Client: The target is the type II toxin-antitoxin system HicB family antitoxin from Aerococcus sanguinicola: MKKLIYPCLIREEDNVYYAEFPDFESCFTDGETFDEAVANAKDLLEGILVVYAKQGKDFPVASRVHGSEEARMVLLEGNLD

The starting antibody Fv, numbered sequentially along each chain (HC and LC), is: VH: QVQLVQSGAEVKKPGSSVKVSCKASGGTFRTQFISWVRQAPGQGLEWMGWILTRRGKTNYAQKFQGRVIITADESSNTAYMELNSLKSEDTAVYYCAKLATAGDGSSDGLRDGALDIWGQGTMVTVSS VL: DIVLTQTPLSLPVSLGDQASISCRSSQSLVPSKGLGALHWYLQKPGQSPKLLIYKFSNRFSGVPDRFSGSGSGTDFTLKISRVEAEDLGVYFCSQTNIFLQYTFGAGTKLELK

In silico complex, binder last:
């Protein structure tokens, strides 16, 4: 099974951690902590991949994005099992 | 604490456009998703689209693709919804509503998709 | 394209009655995979909608405990254990998909007999 790894950008505003996947349309989540946002983002990624698979859509090629002062980058792996 | 205050009622002719504003006040305009939902007289609710105010990223309901433009001005904490090529069927009250975030006491935050704060509504009447 | 079907469209009650409102989804809602969540709103006469229940069964802040949401899969229910005058209005179920897109049921008007 090919590993599906995508960058996730996480930024904090007013003690909420917002997560987004630049390679997917409308793929956003959040958390009260950094770790919670990461966990929610992993769950979201797997849900989006299920939707793409059901629709017969090709998975996007992962972008090469970098973190910044305002947004940390985390690589997240999704599984379709 | 956050309030969404919308612009006033409008009367429009068919074929024209309307632009409704939605200003966040009484709190901070955070990284927010602002949805627009309309309600024709005596009818149910119809989702039109949303904007992520910080990024200007939008998502439109397919029914309104090509006619609706949703924008935001982060410096003024204001979102806008513009509906073009108005028809009499577009006569409705137009609401803006905010997505609840993790800080709003929800366990899953944005993924819940709950619209926790609504504007007062803007009546748009399309008549000849 | 998820369709929500509410029944009944009109629910006449006496104050103090127990009330039950049904919402049926055209597709199964599976929250653990982000494949949908169901919410309930109340719109009182002349007012904006207000959130009552989010994600199937969670009461929003300030919502009295006489309101409860239940159900799973395709069949969902909002119950009011003892109807009060302030509960009168139109109840909408709503779903949100993984792309944060919304659909609404047609509404159930809770009104006095």
């Amino acid at each position: 099974m090919k590993k599906l790894i995508y960058p996730c950008l996480i930024r904090e505003e007013d003690n909420v951690y917002y997560a987004e996947f630049p390679d997917f349309e409308s793929c956003f989540t959040d958390g009260e902590t950094f770790d919670e946002a990461v966990a929610n983002a992993k769950d979201l990624l797997e849900g989006i991949l299920v939707v793409y698979a059901k629709q017969g859509k090709d998975f996007p090629v992962a972008s090469r994005v970098h973190g910044s002062e305002e947004a940390r980058m985390v690589l997240l792996e999704g599984n379709l099992d | 604490q956050v309030q969404l205050v919308q612009s006033g009622a409008e009367v429009k002719k068919p074929g024209s456009s309307v632009k409704v504003s939605c200003k966040a006040s009484g709190g901070t305009f955070r990284t927010q998703f602002i949805s627009w939902v309309r309600q024709a007289p005596g009818q149910g609710l119809e989702w039109m689209g949303w904007i992520l105010t910080r990024r200007g990223k939008t998502n439109y309901a397919q029914k309104f693709q090509g006619r609706v433009i949703i924008t935001a001005d982060e410096s003024s904490n204001t979102a806008y919804m513009e509906l073009n090529s108005l028809k009499s069927e577009d006569t409705a009250v137009y609401y803006c509503a905010k997505l609840a975030t993790a800080g709003d006491g929800s366990s899953d935050g944005l993924r819940d998709g709950a619209l926790d704060i609504w504007g007062q509504g803007t009546m748009v009447t399309v008549s000849s | 394209d998820i369709v929500l079907t509410q029944t009944p469209l009109s629910l006449p009650v006496s104050l103090g009655d127990q009330a039950s409102i049904s919402c049926r989804s055209s597709q199964s809602l599976v929250p653990s995979k982000g494949l949908g969540a169901l919410h309930w709103y109340l719109q009182k006469p002349g007012q904006s909608p207000k959130l009552l229940i989010y994600k199937f069964s969670n009461r929003f802040s300030g919502v009295p405990d006489r309101f409860s949401g239940s159900g799973s899969g395709t069949d969902f229910t909002l119950k009011i254990s003892r109807v009060e005058a302030e509960d009168l209005g139109v109840y909408f179920c709503s779903q949100t998909n993984i792309f944060l897109q919304y659909t609404f049921g047609a509404g159930t008007k809770l009104e006095l007999k």

Consultant: All structures and binding outcomes here are computed predictions, not measurements.

Client: How does HC G103K/LC I98M change affinity for the target?

Consultant: It probably lowers it. I mark binder residues HC or LC; unmarked ones are the target's. HC Lys103 hydrogen-bonds to the Asp14 backbone, while LC Met98 trades isoleucine's contact with Leu44 for one with Val51. Either change could be responsible.

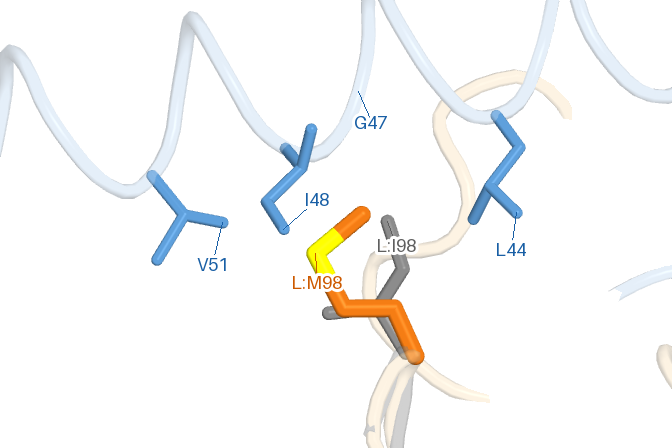
LC I98M near Leu44, Gly47, Ile48 and Val51, with the old side chain gray, the new one orange and target residues blue. Only one of the repeated predictions is pictured each time, with dashes for its possible hydrogen bonds; a bond that most other predictions lack is treated as absent in the text.

Client: How's binding affected by HC R54Y/LC S32R?

Consultant: Positively, by prediction, so this mutant becomes the running best. HC Arg54 crowds Arg11 with a like charge; tyrosine keeps the packing without the repulsion. That plausibly explains the gain, since LC position 32 makes no lasting contact, though the changes aren't separated.

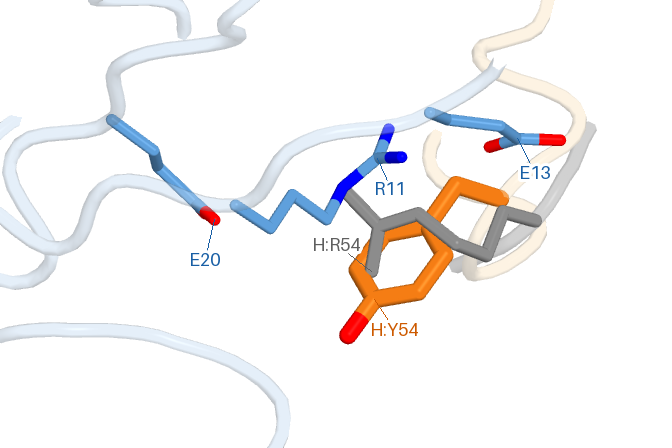
HC R54Y with Arg11, Glu13 and Glu20.

Client: Does HC F33D/LC F99H leave binding unchanged?

Consultant: No, predicted binding drops sharply, and the complex can't be modelled reliably. HC Phe33 rests on Phe28, and LC Phe99 on Ser26, Ile48 and Val51. Polar replacements probably suit these largely hydrophobic patches poorly.

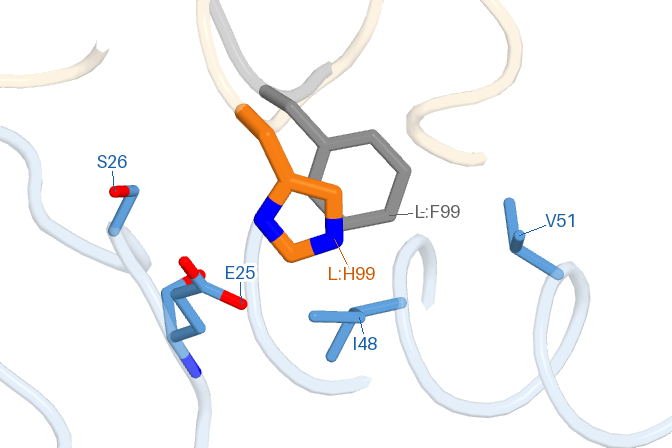
LC F99H with Glu25, Ser26, Ile48 and Val51.

Client: Tell me whether LC G34A/LC L35F affects how the binder binds the target.

Consultant: It seems to: modelled binding weakens. LC Ala34 newly touches Asp43 and Leu44, and LC Phe35 presses on Gly47, which leucine only grazes. Added contact doesn't explain a loss, though the loop may dislike the bulk.

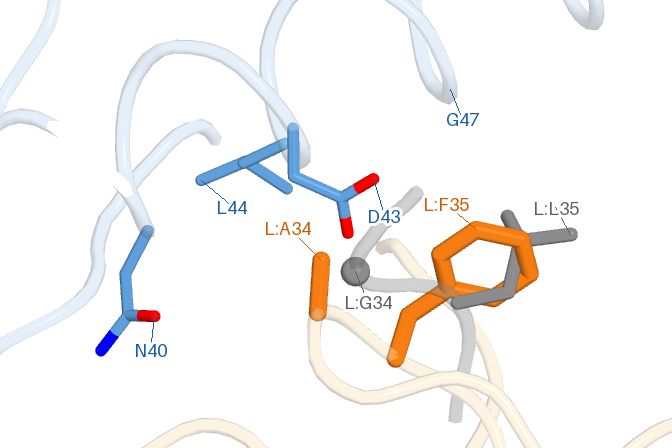
LC G34A/LC L35F with Asn40, Asp43, Leu44 and Gly47.

Client: Does HC D112G/LC Y102R improve binding, or is it a liability?

Consultant: It improves predicted binding, and both changes join the running best. Neither position holds a contact with the target, before or after. A more positive binder may suit this acidic protein, or the loops may settle differently.

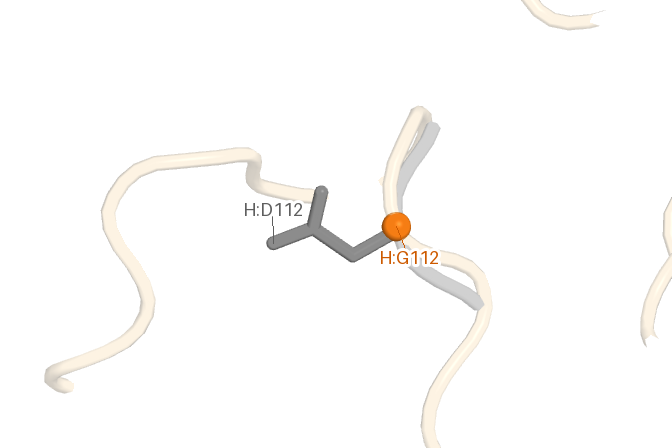
HC D112G, with no target residue close enough to draw.

Client: What does HC T28H do to affinity?

Consultant: Probably little, so threonine stays. Histidine gives up packing on Glu13 but keeps the hydrogen bond to Asp14, which either polar side chain can supply.

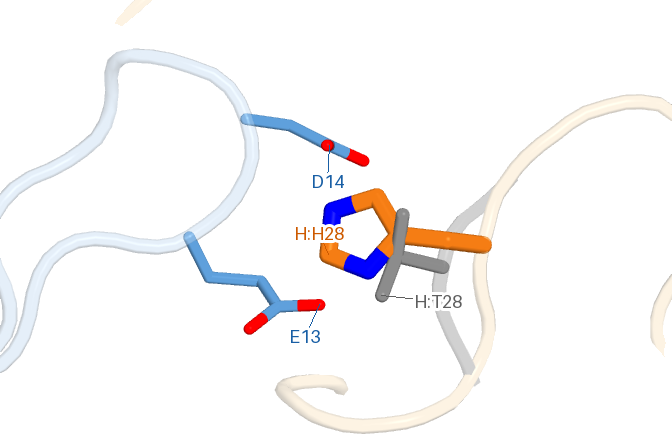
HC T28H with Glu13 and Asp14.

Client: How's binding affected by HC N59K/HC L110S?

Consultant: Very negatively, in the prediction. HC position 59 exchanges a hydrogen bond to Ser26 for a salt bridge with Glu25. HC Ser110 adds a hydrogen bond to Asp30 but loses leucine's packing on Thr29 and Asp30, and LC contacts with Glu46 and Gly47 disappear. The new polar links apparently can't compensate.

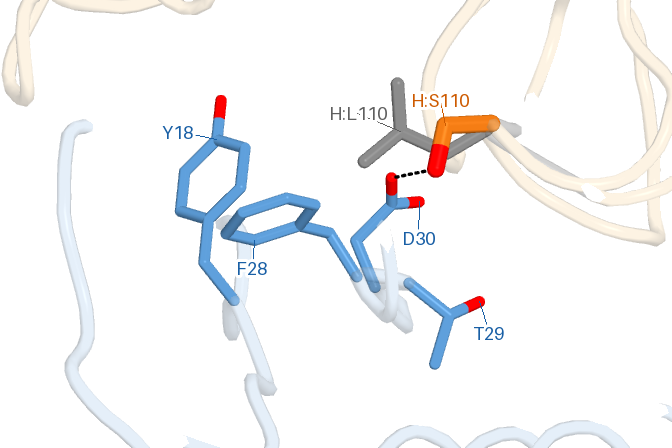
HC L110S with Tyr18, Phe28, Thr29 and Asp30.

Client: Does HC R111Q leave binding unchanged?

Consultant: Yes, essentially unchanged in the prediction, so arginine stays. Its salt bridge with Asp43 gives way to a glutamine hydrogen bond with Asn40, suggesting that the charge is dispensable here.

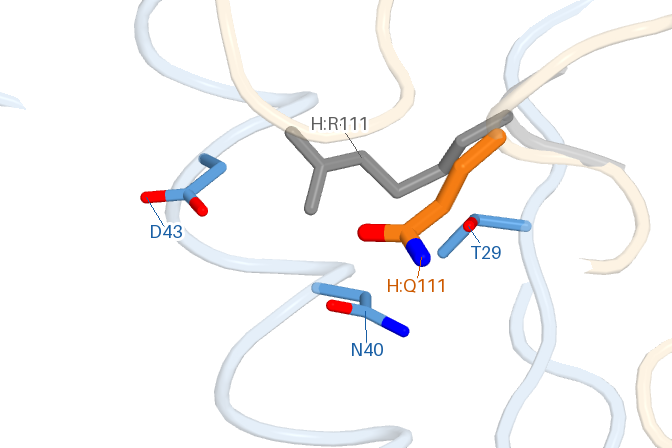
HC R111Q with Thr29, Asn40 and Asp43.

Client: Tell me whether HC Y54I affects binding.

Consultant: It seems to: computed binding weakens. Tyrosine lies against Arg11, whereas isoleucine hardly reaches it. Both are neutral, so the ring itself probably helps, as aromatic faces pair well with arginine.

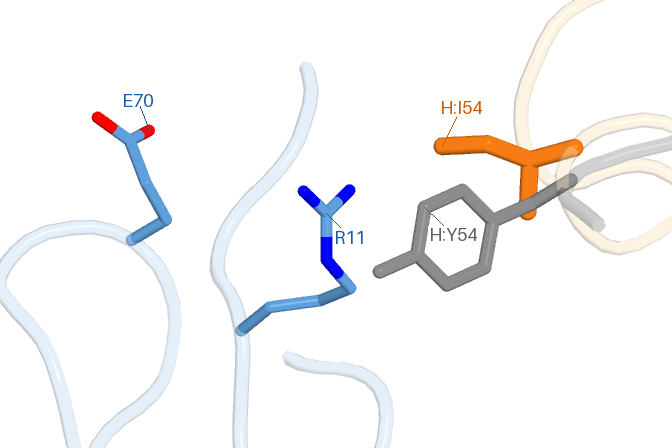
HC Y54I with Arg11 and Glu70.

Client: Is HC L52Y an improvement or a liability?

Consultant: A predicted improvement, carried into the running best. Tyrosine keeps leucine's packing on Phe28 and adds a hydrogen bond to Arg11, so ring and hydroxyl both appear useful. Nearby, HC Arg30 gains a backbone hydrogen bond with Arg11, and HC Tyr54 bonds to Glu70.

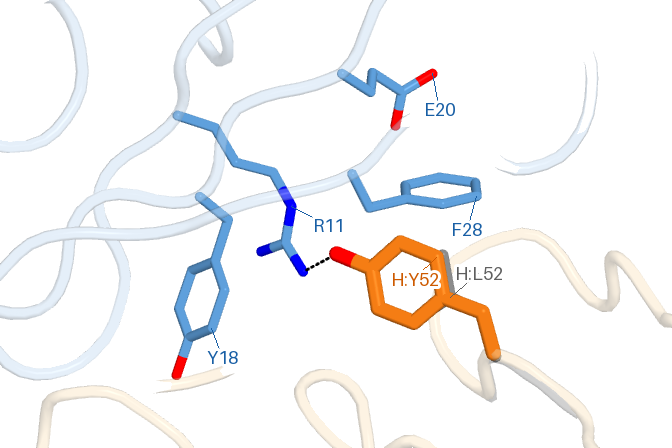
HC L52Y with Arg11, Tyr18, Glu20 and Phe28.

Client: How does HC A100L/HC R111L change affinity?

Consultant: It probably lowers it. HC position 100 stays off the target. In the running best, HC Arg111 now hydrogen-bonds to the Phe28 backbone and touches Thr29; leucine can't make that bond and rests on Leu44 instead. HC Thr101 also leaves Tyr18.

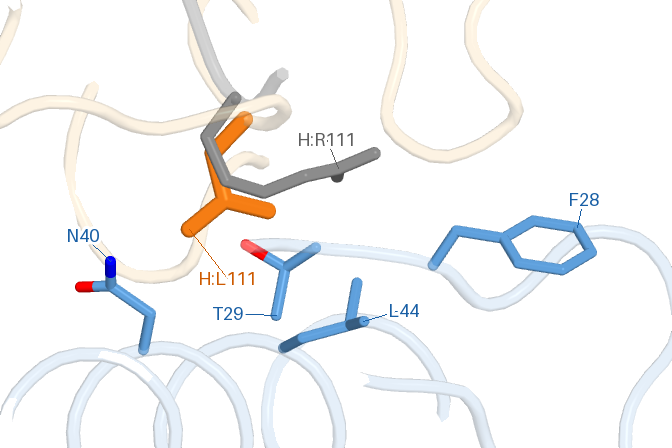
HC R111L with Phe28, Thr29, Asn40 and Leu44.

Client: How's binding affected by HC F33V/HC A102H?

Consultant: It isn't, really, by prediction, so neither is kept. HC Val33 still meets Phe28. HC His102 retains alanine's backbone bond to Asp30, adds another hydrogen bond there and reaches Glu32. Both may be tolerated, or a gain may mask a loss.

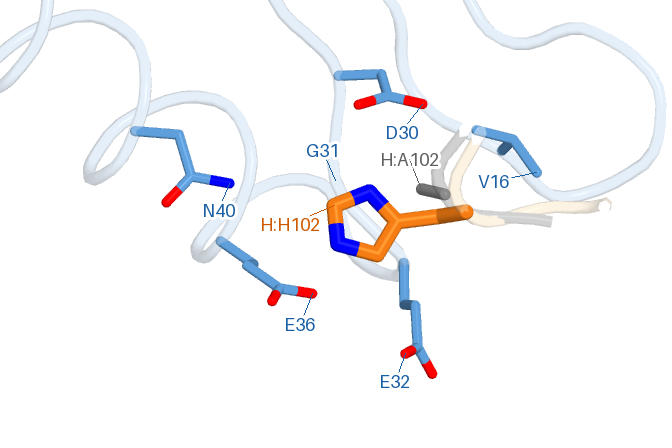
HC A102H with Asp30, Gly31 and Glu32.

Client: Does HC L110G/LC K33D leave binding unchanged?

Consultant: No, predicted binding falls steeply. HC Gly110 keeps the backbone bond to Asp30 but loses all of leucine's packing on Phe28, Thr29 and Asp30. LC Asp33 pairs with Lys54, yet puts negative charge where lysine brushed Asp43. The lost packing echoes HC L110S, though neither change at that position comes alone.

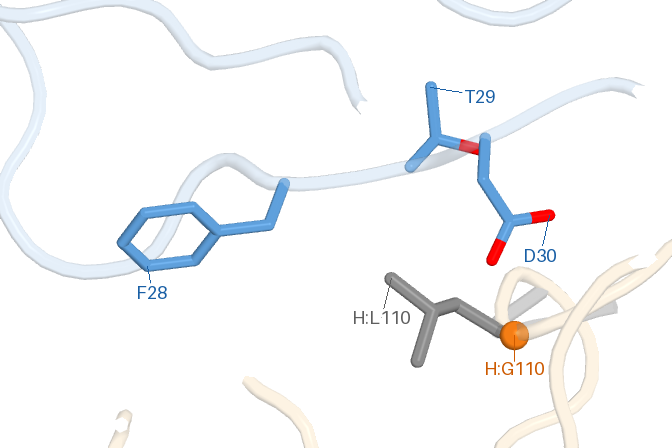
HC L110G with Phe28, Thr29 and Asp30.

Client: Tell me whether HC R111L alone affects binding.

Consultant: It seems to: modelled binding weakens even without HC A100L. Arginine's contacts with Phe28 and Thr29 vanish, leucine finds no stable partner, and HC Arg30 and HC Tyr52 lose their bonds to Arg11. Given glutamine's earlier showing, the position probably needs a hydrogen-bonding side chain.

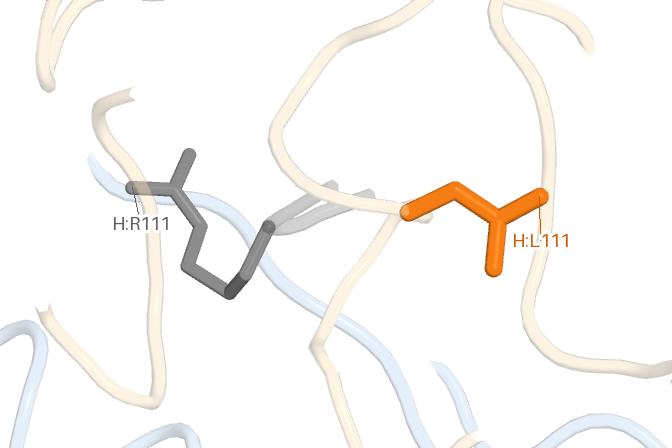
HC R111L, with the old binder laid onto the new pose and no target residue close enough to draw.

Client: Does HC F33Y improve binding, or is it a liability?

Consultant: It's a large predicted liability. Tyrosine still packs on Phe28, and the loss of the bond from HC Tyr54 to Glu70 hardly explains so much. Perhaps the site, which accepts valine in an earlier mutant, can't accommodate a hydroxyl.

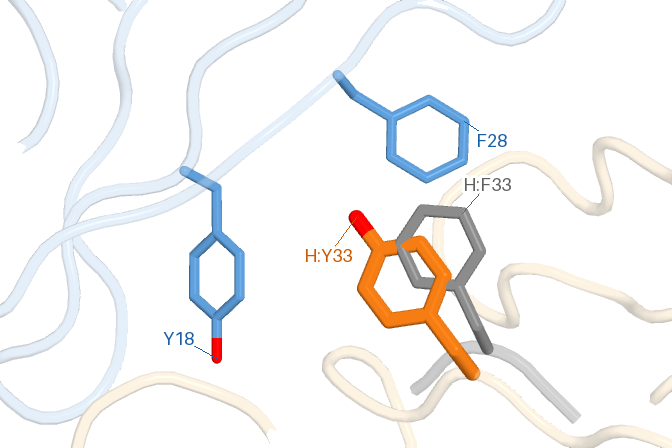
HC F33Y with Tyr18 and Phe28.

Client: How does HC R30N change affinity?

Consultant: It probably leaves it unchanged, and isn't kept. Asparagine preserves the backbone bond with Arg11. It gives up salt bridges with Glu13 and Glu70 but also removes a like charge beside Arg11, and these effects may cancel.

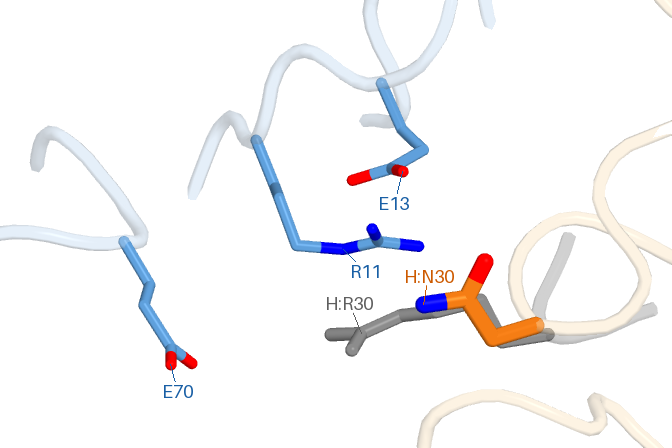
HC R30N with Arg11, Glu13 and Glu70.

Client: How's binding affected by LC K33N?

Consultant: Hardly at all, in the prediction, so lysine stays. It only skims Asp43, while asparagine settles against Asp43 and Gly47, and HC Arg111 forms a salt bridge with Asp43. Those additions appear to be worth little.

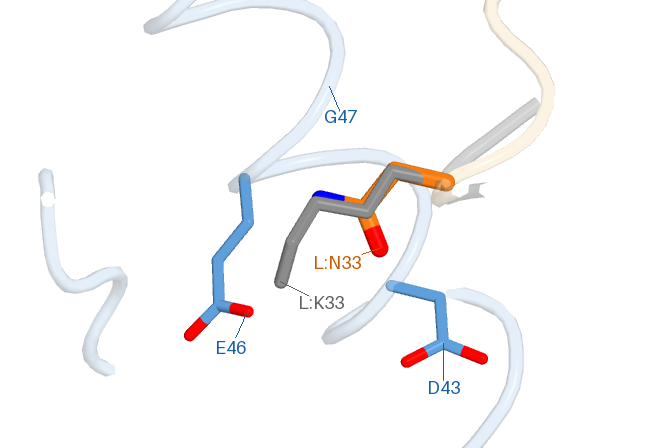
LC K33N with Asp43, Glu46 and Gly47.

Client: Which design is best overall?

Consultant: The one carrying HC L52Y/HC R54Y/HC D112G/LC S32R/LC Y102R. It is predicted to bind far better than the start, with a confidently modelled interface: VH: QVQLVQSGAEVKKPGSSVKVSCKASGGTFRTQFISWVRQAPGQGLEWMGWIYTYRGKTNYAQKFQGRVIITADESSNTAYMELNSLKSEDTAVYYCAKLATAGDGSSDGLRGGALDIWGQGTMVTVSS VL: DIVLTQTPLSLPVSLGDQASISCRSSQSLVPRKGLGALHWYLQKPGQSPKLLIYKFSNRFSGVPDRFSGSGSGTDFTLKISRVEAEDLGVYFCSQTNIFLQRTFGAGTKLELK

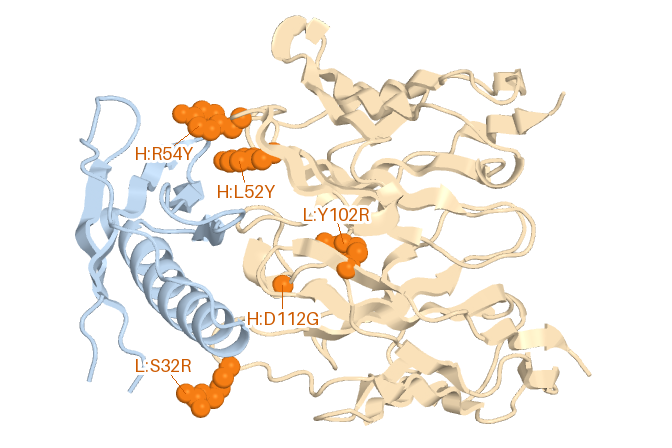
The final complex, with the target pale blue, the binder pale orange and side chains that differ from the start as orange spheres.

Client: What does this target want from a binder?

Consultant: The predictions favor hydrophobic cover for Phe28, from HC Phe33, HC Trp50, HC Tyr52 and HC Leu110. Around Arg11, they favor tyrosines at HC positions 52 and 54, which combine packing with hydrogen bonds. HC Ala102 and HC Leu110 hold Asp30 through backbone bonds, and HC position 111 does best with arginine or glutamine. LC Ile98 and LC Phe99 cover the nonpolar helix face from Leu44 to Val51, though the evidence there comes from paired changes. Extra positive charge outside the contacts may help, while HC positions 28 and 30 and LC position 33 accept other polar residues.

The predictions argue against tyrosine at HC position 33, isoleucine at HC 54 and leucine at HC 111. Less certainly, they discourage arginine facing Arg11 from HC 54, shrinking HC Leu110, enlarging LC positions 34 and 35, and trading hydrophobic packing for polar contacts.